The target was the ribosomal silencing factor RsfS from an Acidobacteriota bacterium.

Target sequence: MSADAALIADAVEDLKGIDLLVLNVRGLASFTDFLVICSGSSDRHVKAIVDGIKVKLRAANVTPLHTEGYEEGAWALIDFVDCLVNVFTPETRRFYQLERVWRDAPVLLGERAELLPEGQAVEESQTGPEDVSTGVSRA

Starting nanobody, numbered sequentially rather than by an antibody scheme: EVQLVESGGGLVQAGGSLRLFCAASGFTVSSYIMAWLRQAPGKRREWVALIHGRVLTLYADSVKDRFTISRDNAKNTVSLQMNSLKPEDTAIYFCARVKRTKYDLWGQGTQVTVSS

Predicted starting complex, target first:
């Protein structure tokens, strides 16, 4: 596990992040080496975890390329290039089931939630009105 | 104000490729999670791909390794590169904006038809 991923994990634990999971996605994802996933109990807690991670890594002279989703606080993303940090509210984490996409990636810290429901929540939100997409007359 | 407009759909033979484009106006794509969905005749609309941030991309298992979602912040667009197309990929494809756990803005859709 890289030094940056270890610092991120320490920051998450310091800020009482929930269900920390670190995955090695080298060779499985083209855009990063480590995927860090955790939860905050609320929008505000998500923001606090993001802030704490950034402070800790800045003290080690590491700054992110981008931070996105911070203002809403439902799924905040911190892109450290070699590490991609994802901080969710619990509802949003269950909705996307990000870790299920890389089910073959080695776990470096934490545990997968192997009993998570299949991606039904995502599909239910996706099923908007059928007539929106077709425009077909029933004449 | 805010809208999404898809383009790039059409007829293609199996094994072929298409690139879809989604142009956003009235908001900045980099401020939101953006997604592609599709609806085949007689089926429920299904999620295809999503992009959050510069590089975080997720794909439905049925399109993984064949489709690539990307974002061009300068042009305020989201794209879907579709390779190795199959007849099962035939659908109307929609670009959508995600807010928390809901799709709060949709385009009109663009038809993709893959012939045998």
């Amino acid at each position: 596990m890289s030094a940056d991923a270890a610092l991120i994990a320490d920051a998450v634990e310091d800020l009482k992040g929930i269900d920390l999971l670190v995955l090695n996605v080298r060779g499985l994802a083209s855009f990063t080496d480590f995927l860090v996933i955790c939860s905050g109990s609320s929008d505000r807690h998500v923001k606090a975890i993001v802030d704490g991670i950034k402070v800790k890594l800045r003290a080690a002279n590491v700054t992110p390329l981008h931070t996105e989703g911070y203002e809403e606080g439902a799924w905040a993303l911190i892109d450290f290039v070699d590490c991609l940090v994802n901080v969710f509210t619990p509802e949003t984490r269950r909705f996307y089931q990000l870790e299920r996409v890389w089910r073959d990636a080695p776990v470096l810290l934490g545990e997968r939630a192997e009993l998570l429901p299949e991606g039904q929540a995502v599909e239910e939100s996706q099923t908007g009105p059928e007539d929106v997409s077709t425009g077909v007359s029933r004449a | 104000e805010v809208q999404l407009v898809e383009s790039g759909g059409g007829l293609v033979q199996a094994g072929g490729s298409l690139r879809l484009f989604c142009a956003a106006s009235g908001f900045t794509v980099s401020s939101y999670i953006m997604a592609w969905l599709r609806q085949a005749p007689g089926k429920r609309r299904e999620w295809v791909a999503l992009i959050h941030g510069r590089v975080l991309t997720l794909y439905a298992d049925s399109v993984k390794d064949r489709f690539t979602i990307s974002r061009d912040n300068a042009k305020n667009t989201v794209s879907l590169q579709m390779n190795s197309l199959k007849p099962e990929d035939t659908a109307i494809y929609f670009c959508a904006r995600v807010k928390r756990t809901k799709y709060d803005l949709w385009g009109q859709g663009t038809q993709v038809t893959v012939s045998s």

All structures and effects described here were computed, and none rests on a binding measurement.

## Step 1: Arg100Lys

With Arg100Lys in CDR3, the predicted interface was about as good as that of the starting design, which remained the working design. Arginine had formed a salt bridge with target Asp43, packed against Glu72 and Ala74, and hydrogen-bonded through its backbone to Glu72 and Tyr96. Lysine kept only the bond to Glu72, and in a shifted pose binder Leu50 left target Trp75. The contacts did not explain why these losses were tolerated, although the retained length and positive charge may have suited this acidic patch.

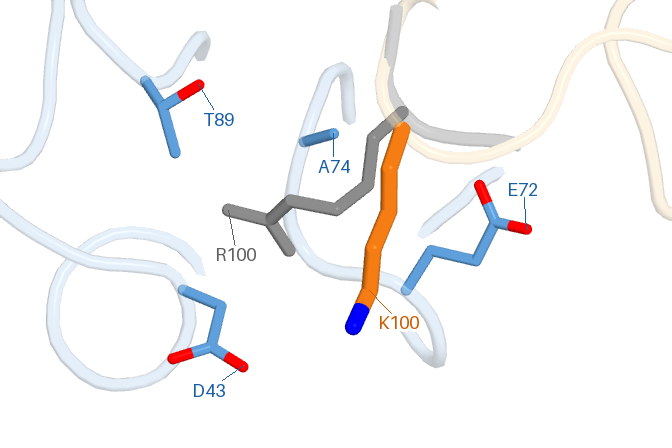
Arg100Lys near target Asp43, Glu72 and Ala74, with the old side chain in gray, the new one in orange and target residues in blue. In every panel, a dashed line is a polar contact in that particular model; only those that persist from model to model count as bonds in the text.

## Step 2: Leu56Gly

Leu56Gly in CDR2 made the modelled binder less sticky toward the target and was discarded. Leucine had sat among target Phe31, Trp75, Leu77, Leu84 and Leu98, a hydrophobic cluster formed largely by strand residues. The glycine variant could not be placed reliably, probably because removing the side chain left that cluster uncovered.

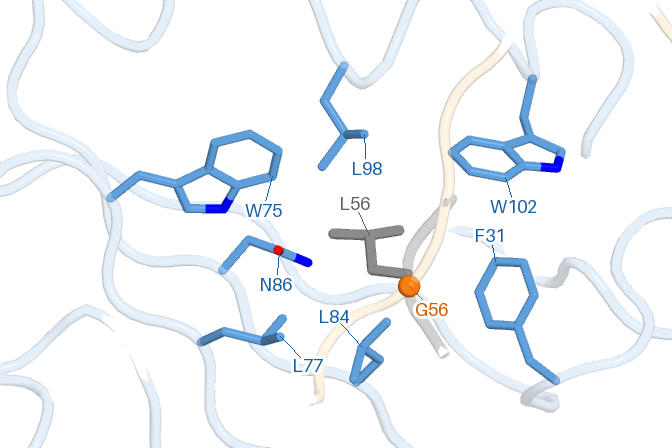
Leu56Gly laid onto the earlier design's pose, with target Phe31, Trp75, Leu77, Leu84 and Leu98.

## Step 3: Thr57Val

With Thr57Val swapped into CDR2, the nanobody was expected to bind much like the working design, which was retained. Neither residue made a consistent contact with the target, so exchanging a hydroxyl for a methyl group apparently had little to act on.

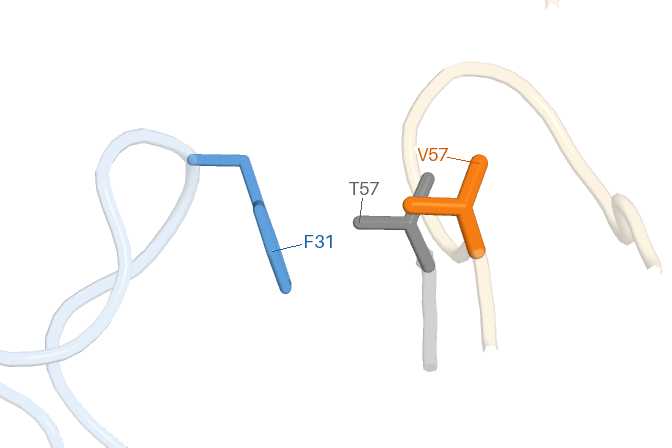
Thr57Val near target Phe31.

## Step 4: Lys99Asn

The predicted interface for Lys99Asn in CDR3 roughly equalled that of the working design, and the mutation was not kept. Both side chains only grazed target Glu72, suggesting that the lysine's charge contributed little. The pose moved and brought binder Trp106 against target Pro129, without evident benefit.

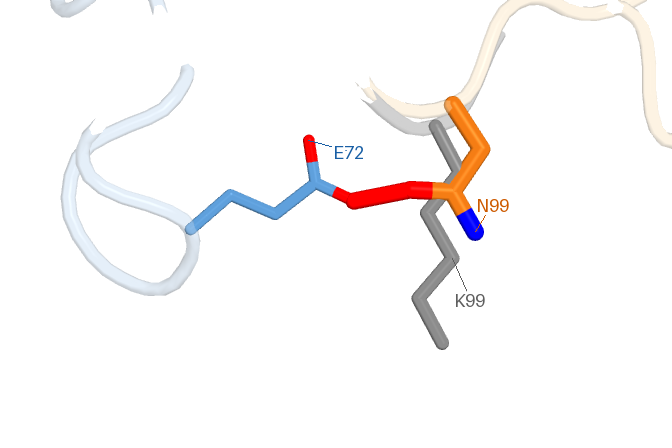
Lys99Asn beside target Glu72.

## Step 5: Ser30Arg

Ser30Arg in CDR1 left the modelled binder no more or less sticky and was set aside. Like serine, arginine had only marginal contact with target Glu68, so the added charge found no salt bridge. Elsewhere, binder Trp47 and Trp106 picked up target Val122 and Pro129, respectively, while binder Leu56 lost target Leu77.

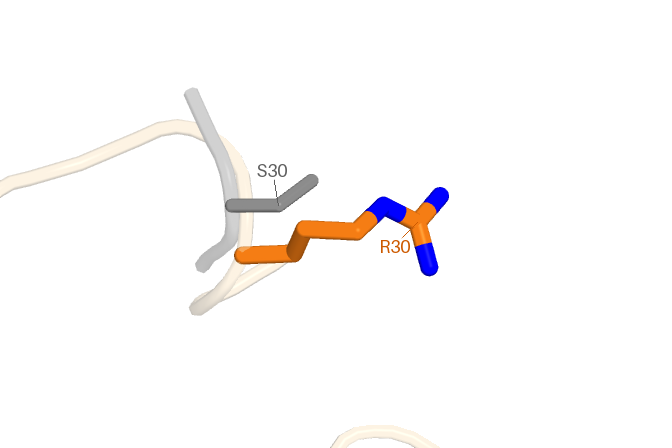
Ser30Arg, with no target residue close enough to be drawn.

## Step 6: His52Phe

Swapping in His52Phe in CDR2 gave a weaker predicted binder, which was not pursued. Histidine had packed against the target strand residues Glu68, Trp75 and Leu77 and hydrogen-bonded to the Trp75 backbone. The variant had no dependable pose. Phenylalanine offers a ring but no nitrogen for that bond, a plausible cause of the decline.

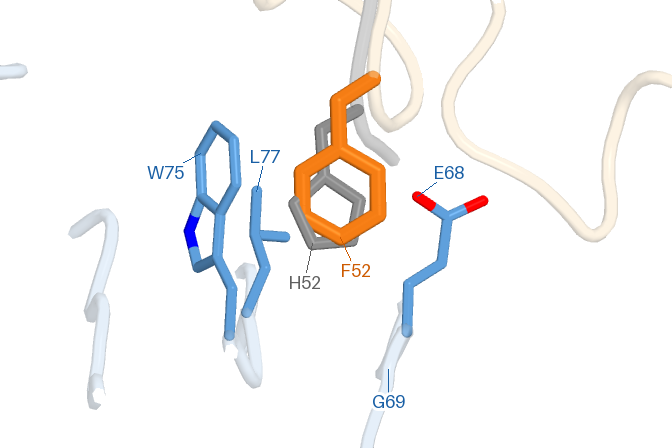
His52Phe with target Glu68, Gly69, Trp75 and Leu77.

## Step 7: Thr101Val

The interface with Thr101Val in CDR3 was computed to be on a par with that of the working design, which stayed in place. Valine lay against the target helix residues Thr92 and Phe95 just as threonine had, and binder Trp106 gained a contact with target Pro129. The similar shape seemed sufficient, with no need for the hydroxyl.

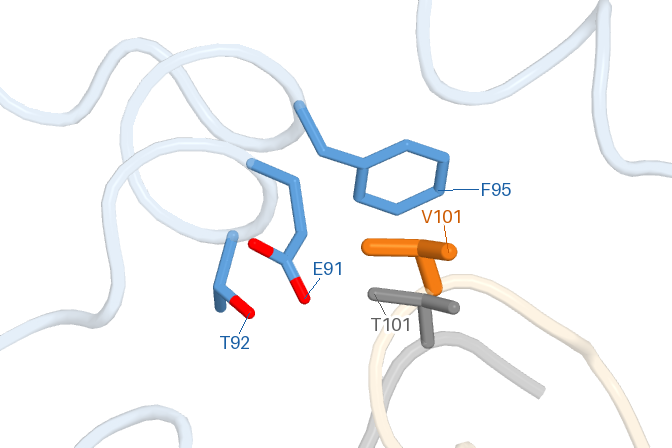
Thr101Val with target Glu91, Thr92 and Phe95.

## Step 8: Val55Tyr

Val55Tyr in CDR2 did not appreciably alter predicted stickiness and was not adopted. Valine and tyrosine both rested against Phe31 in a target loop. The larger ring found no additional partner, suggesting a position with room to spare but little to gain from bulk.

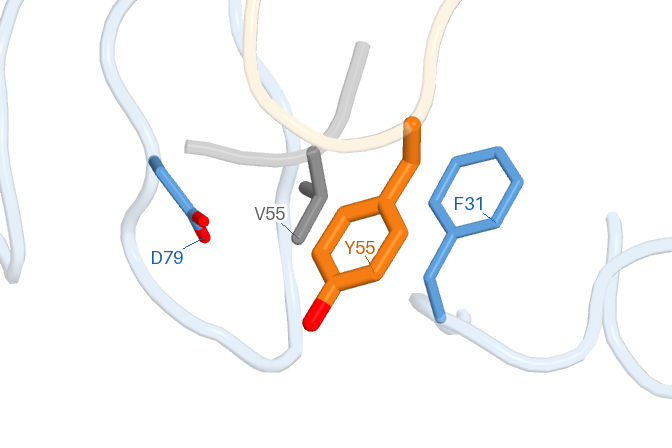
Val55Tyr near target Phe31 and Asp79.

## Step 9: Leu50Val

With Leu50Val in CDR2, the nanobody ended up a weaker binder in the prediction, and leucine was kept. It had packed against target Trp75 and Tyr96, whereas the variant could not be positioned with confidence. Valine is also hydrophobic, but it is shorter and branches nearer the backbone, so it may have failed to fill the space beside these rings.

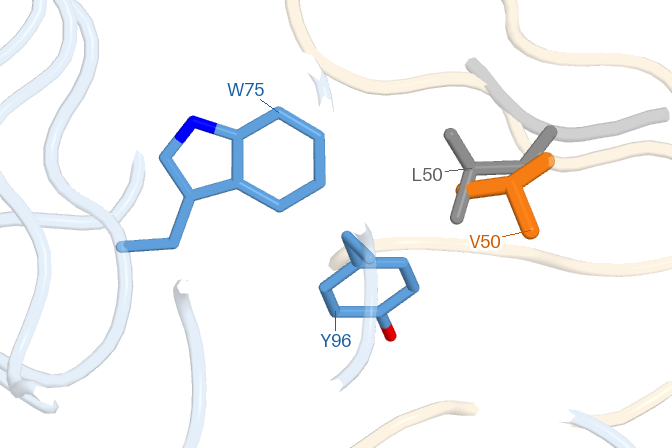
Leu50Val with target Trp75 and Tyr96.

## Step 10: Leu58Phe

The predicted interface for Leu58Phe in CDR2 was better than that of the working design, and the mutation was carried forward. Leucine had reached only target Leu98, while phenylalanine contacted target Trp75, Leu98 and Val101. The pose shifted, and binder Leu50 lost its contact with Trp75. The broad ring probably covered more of the hydrophobic surface between the target's strand and helix, outweighing that loss.

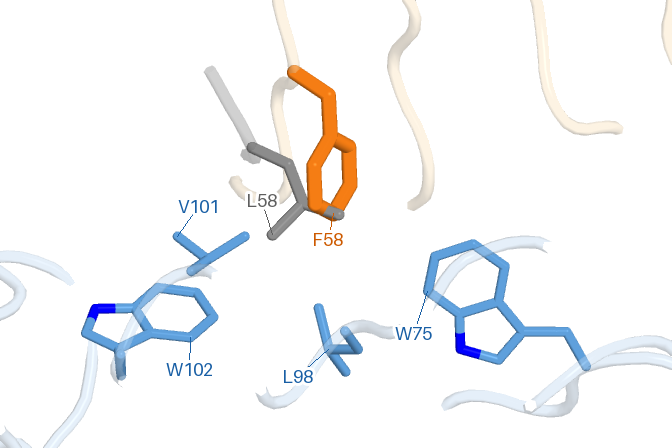
Leu58Phe with target Trp75, Leu98, Val101 and Trp102.

## Step 11: Val98Gly

Val98Gly in CDR3 made the modelled binder stickier and joined Leu58Phe in the working design. Both residues made only glancing contact with target Tyr96, but the pose changed. Binder Leu50 regained target Trp75, binder Asp61 formed a salt bridge with target Arg103, and binder Thr101 met target Glu91. Target Glu68 lost its hydrogen bond to the binder's Gly53 backbone and its salt bridge with binder Arg71. The benefit was presumably indirect, with glycine giving CDR3 room or flexibility to settle differently.

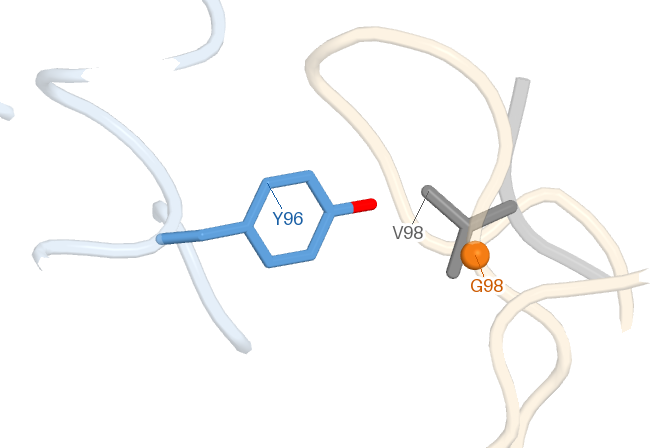
Val98Gly near target Tyr96.

## Step 12: Val55Thr

With Val55Thr swapped in, expected binding matched that of the working design, so valine stayed. Threonine traded packing against target Phe31 for a hydrogen bond to target Asp79, and binder Arg54 gained one to target His66. Together with the tyrosine result, this suggested that position 55 bordered both polar and nonpolar surface and could use either.

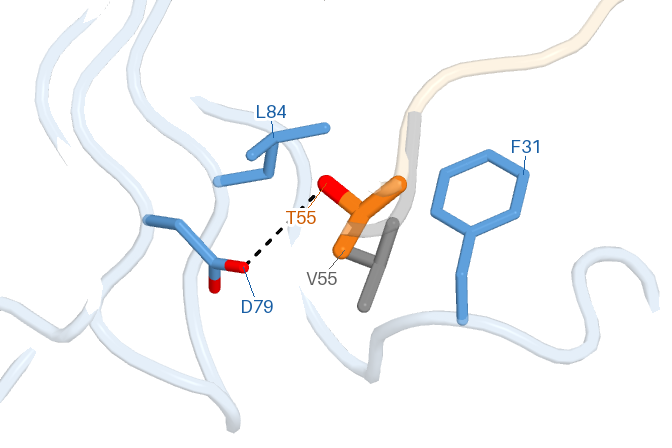
Val55Thr with target Phe31, Asp79 and Leu84.

## Step 13: Arg100Thr

The interface with Arg100Thr was predicted to be far worse than that of the working design, and the mutation was dropped. Threonine kept the packing on target Ala74 and the backbone hydrogen bond to Tyr96, but lost the Asp43 salt bridge and all contact with Glu72. Binder Leu56 also lost target Leu98, while binder Arg45 and Arg54 gained hydrogen bonds to the target's Glu130 backbone and His66, respectively. Since lysine had been tolerated without the salt bridge, the likelier problem was a short, neutral side chain facing an acidic patch.

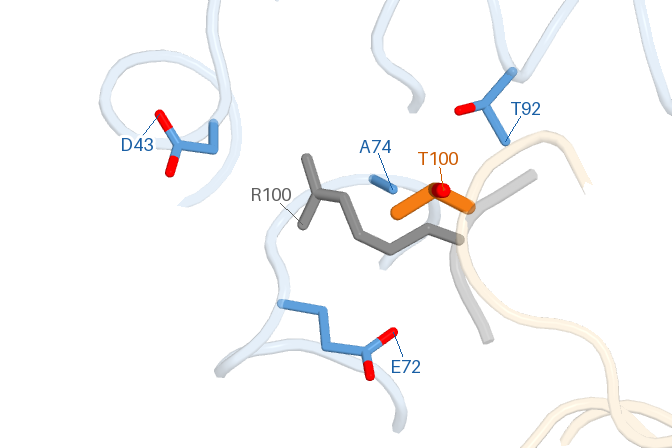
Arg100Thr with target Asp43, Glu72, Ala74 and Thr92.

## Step 14: Gly53Asn

Gly53Asn in CDR2 rendered the modelled binder much less sticky and was rejected. Glycine had only brushed target Glu68 and Leu77, whereas asparagine packed against Leu77. Binder framework residues Leu37, Arg44 and Arg45 gained contacts with target Ser125 or Gln126, and the salt bridge from binder Asp61 to target Arg103 disappeared. These changes did not clearly account for so large a decline. A polar side chain may have been unwelcome against Leu77, or the loop may have needed glycine's backbone freedom.

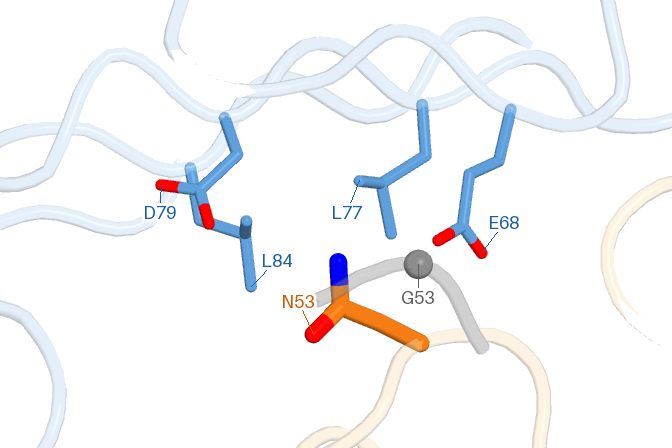
Gly53Asn with target Glu68, Leu77, Asp79 and Leu84.

## Step 15: Thr101Pro

Swapping in Thr101Pro produced a far weaker predicted binder, and the working design was unchanged. Threonine had lain against target Glu91 and Phe95, but no reliable pose emerged with proline. Because valine had been tolerated, loss of the hydroxyl was an unlikely cause. Proline restricts the backbone and lacks an amide hydrogen, which may have distorted CDR3 next to binder Arg100.

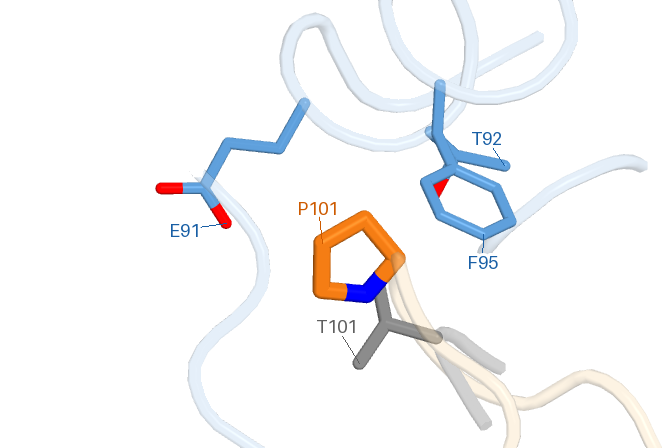
Thr101Pro with target Glu91, Thr92 and Phe95.

## Step 16: Thr101Asp

The predicted interface for Thr101Asp was far better than that of the working design, and the mutation was incorporated. Aspartate touched the same target residues as threonine, Glu91 and Phe95. The pose shifted so that binder Tyr103 packed against target Tyr96, binder Arg54 hydrogen-bonded to target His66, and binder Asp61 no longer sat close to the like-charged target Glu118. The local contacts did not explain the gain, particularly with an acid placed beside Glu91. Aspartate may instead have favored a CDR3 conformation that seated the whole binder better.

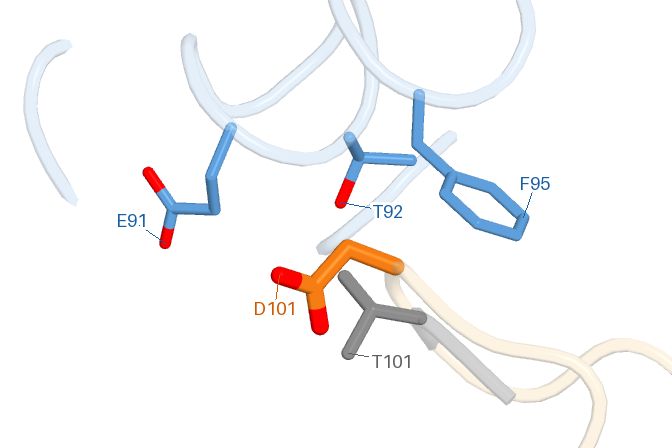
Thr101Asp with target Glu91, Thr92 and Phe95.

## Step 17: His52Met

His52Met made the binder far less sticky in the model and was not retained. Methionine preserved the packing on target Trp75 and Leu77 and added Glu68, but lost histidine's hydrogen bond to the Trp75 backbone. Binder Tyr103 also left target Tyr96. Both nonpolar replacements for histidine had thus fared worse, suggesting that packing could not substitute for the hydrogen bond.

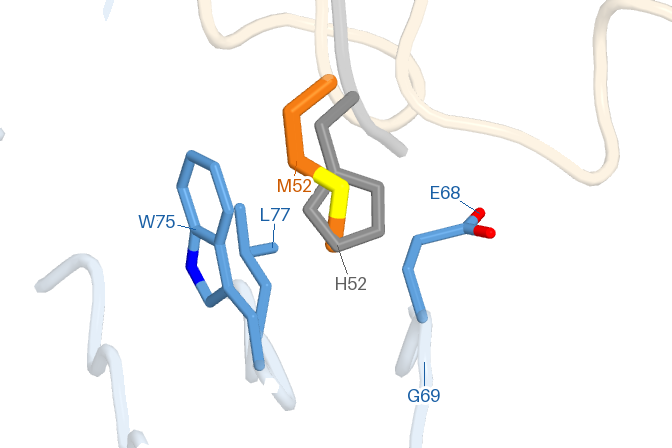
His52Met with target Glu68, Gly69, Trp75 and Leu77.

## Step 18: Arg100Lys

With Arg100Lys swapped into the current background, the nanobody was expected to bind about as well as the working design, and arginine was kept. Lysine lost the salt bridge to target Asp43 and the hydrogen bond to the Glu72 backbone. It still packed against Glu72 and Ala74 and kept its backbone bond to Tyr96. This supported the inference that length and positive charge mattered more than arginine's particular bonds, although the variants did not separate those two properties.

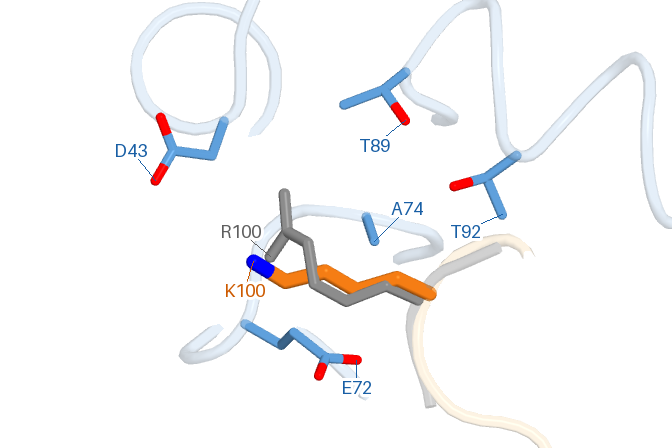
Arg100Lys with target Asp43, Glu72, Ala74, Thr89 and Thr92.

## Final design and target preferences

The best design overall was Leu58Phe+Val98Gly+Thr101Asp, which had a confidently modelled interface and was predicted to bind far better than the starting nanobody.

Final sequence: EVQLVESGGGLVQAGGSLRLFCAASGFTVSSYIMAWLRQAPGKRREWVALIHGRVLTFYADSVKDRFTISRDNAKNTVSLQMNSLKPEDTAIYFCARGKRDKYDLWGQGTQVTVSS

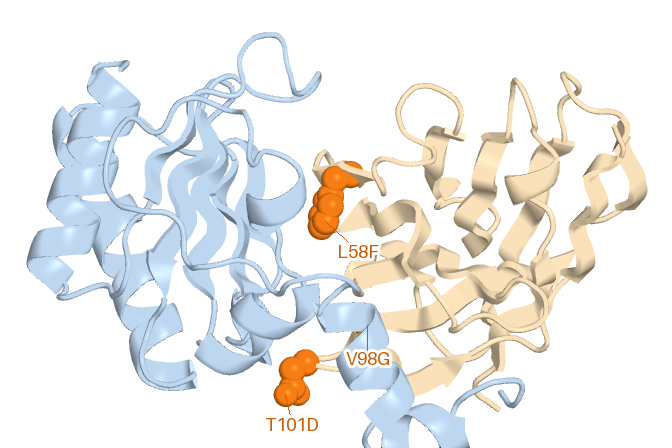
The final complex, with the target in pale blue, the binder in pale orange and the side chains that differ from the start as orange spheres.

The predictions favored hydrophobic coverage of the target surface around Trp75. Binder Leu56 filled the cluster of Phe31, Trp75, Leu77, Leu84 and Leu98, while binder Leu50 and the untested Ile33 covered Trp75 and Tyr96. An aromatic ring at binder position 58 extended this coverage to target Val101 and Trp102. Within this region, the models preferred histidine at binder position 52, probably for its bond to the Trp75 backbone, and glycine at 53.

In CDR3, the predictions favored a long, positive side chain, arginine or lysine, at position 100, facing target Asp43 and Glu72. They also favored glycine at 98 and aspartate at 101, both apparently acting through the pose rather than through new contacts of their own. Binder positions 30, 55, 57 and 99 tolerated the substitutions tried but offered no predicted gain.

The changes to avoid, according to the predictions, were shortening binder Leu50 or Leu56, making position 52 nonpolar, and placing asparagine at 53, a short neutral residue at 100 or proline at 101.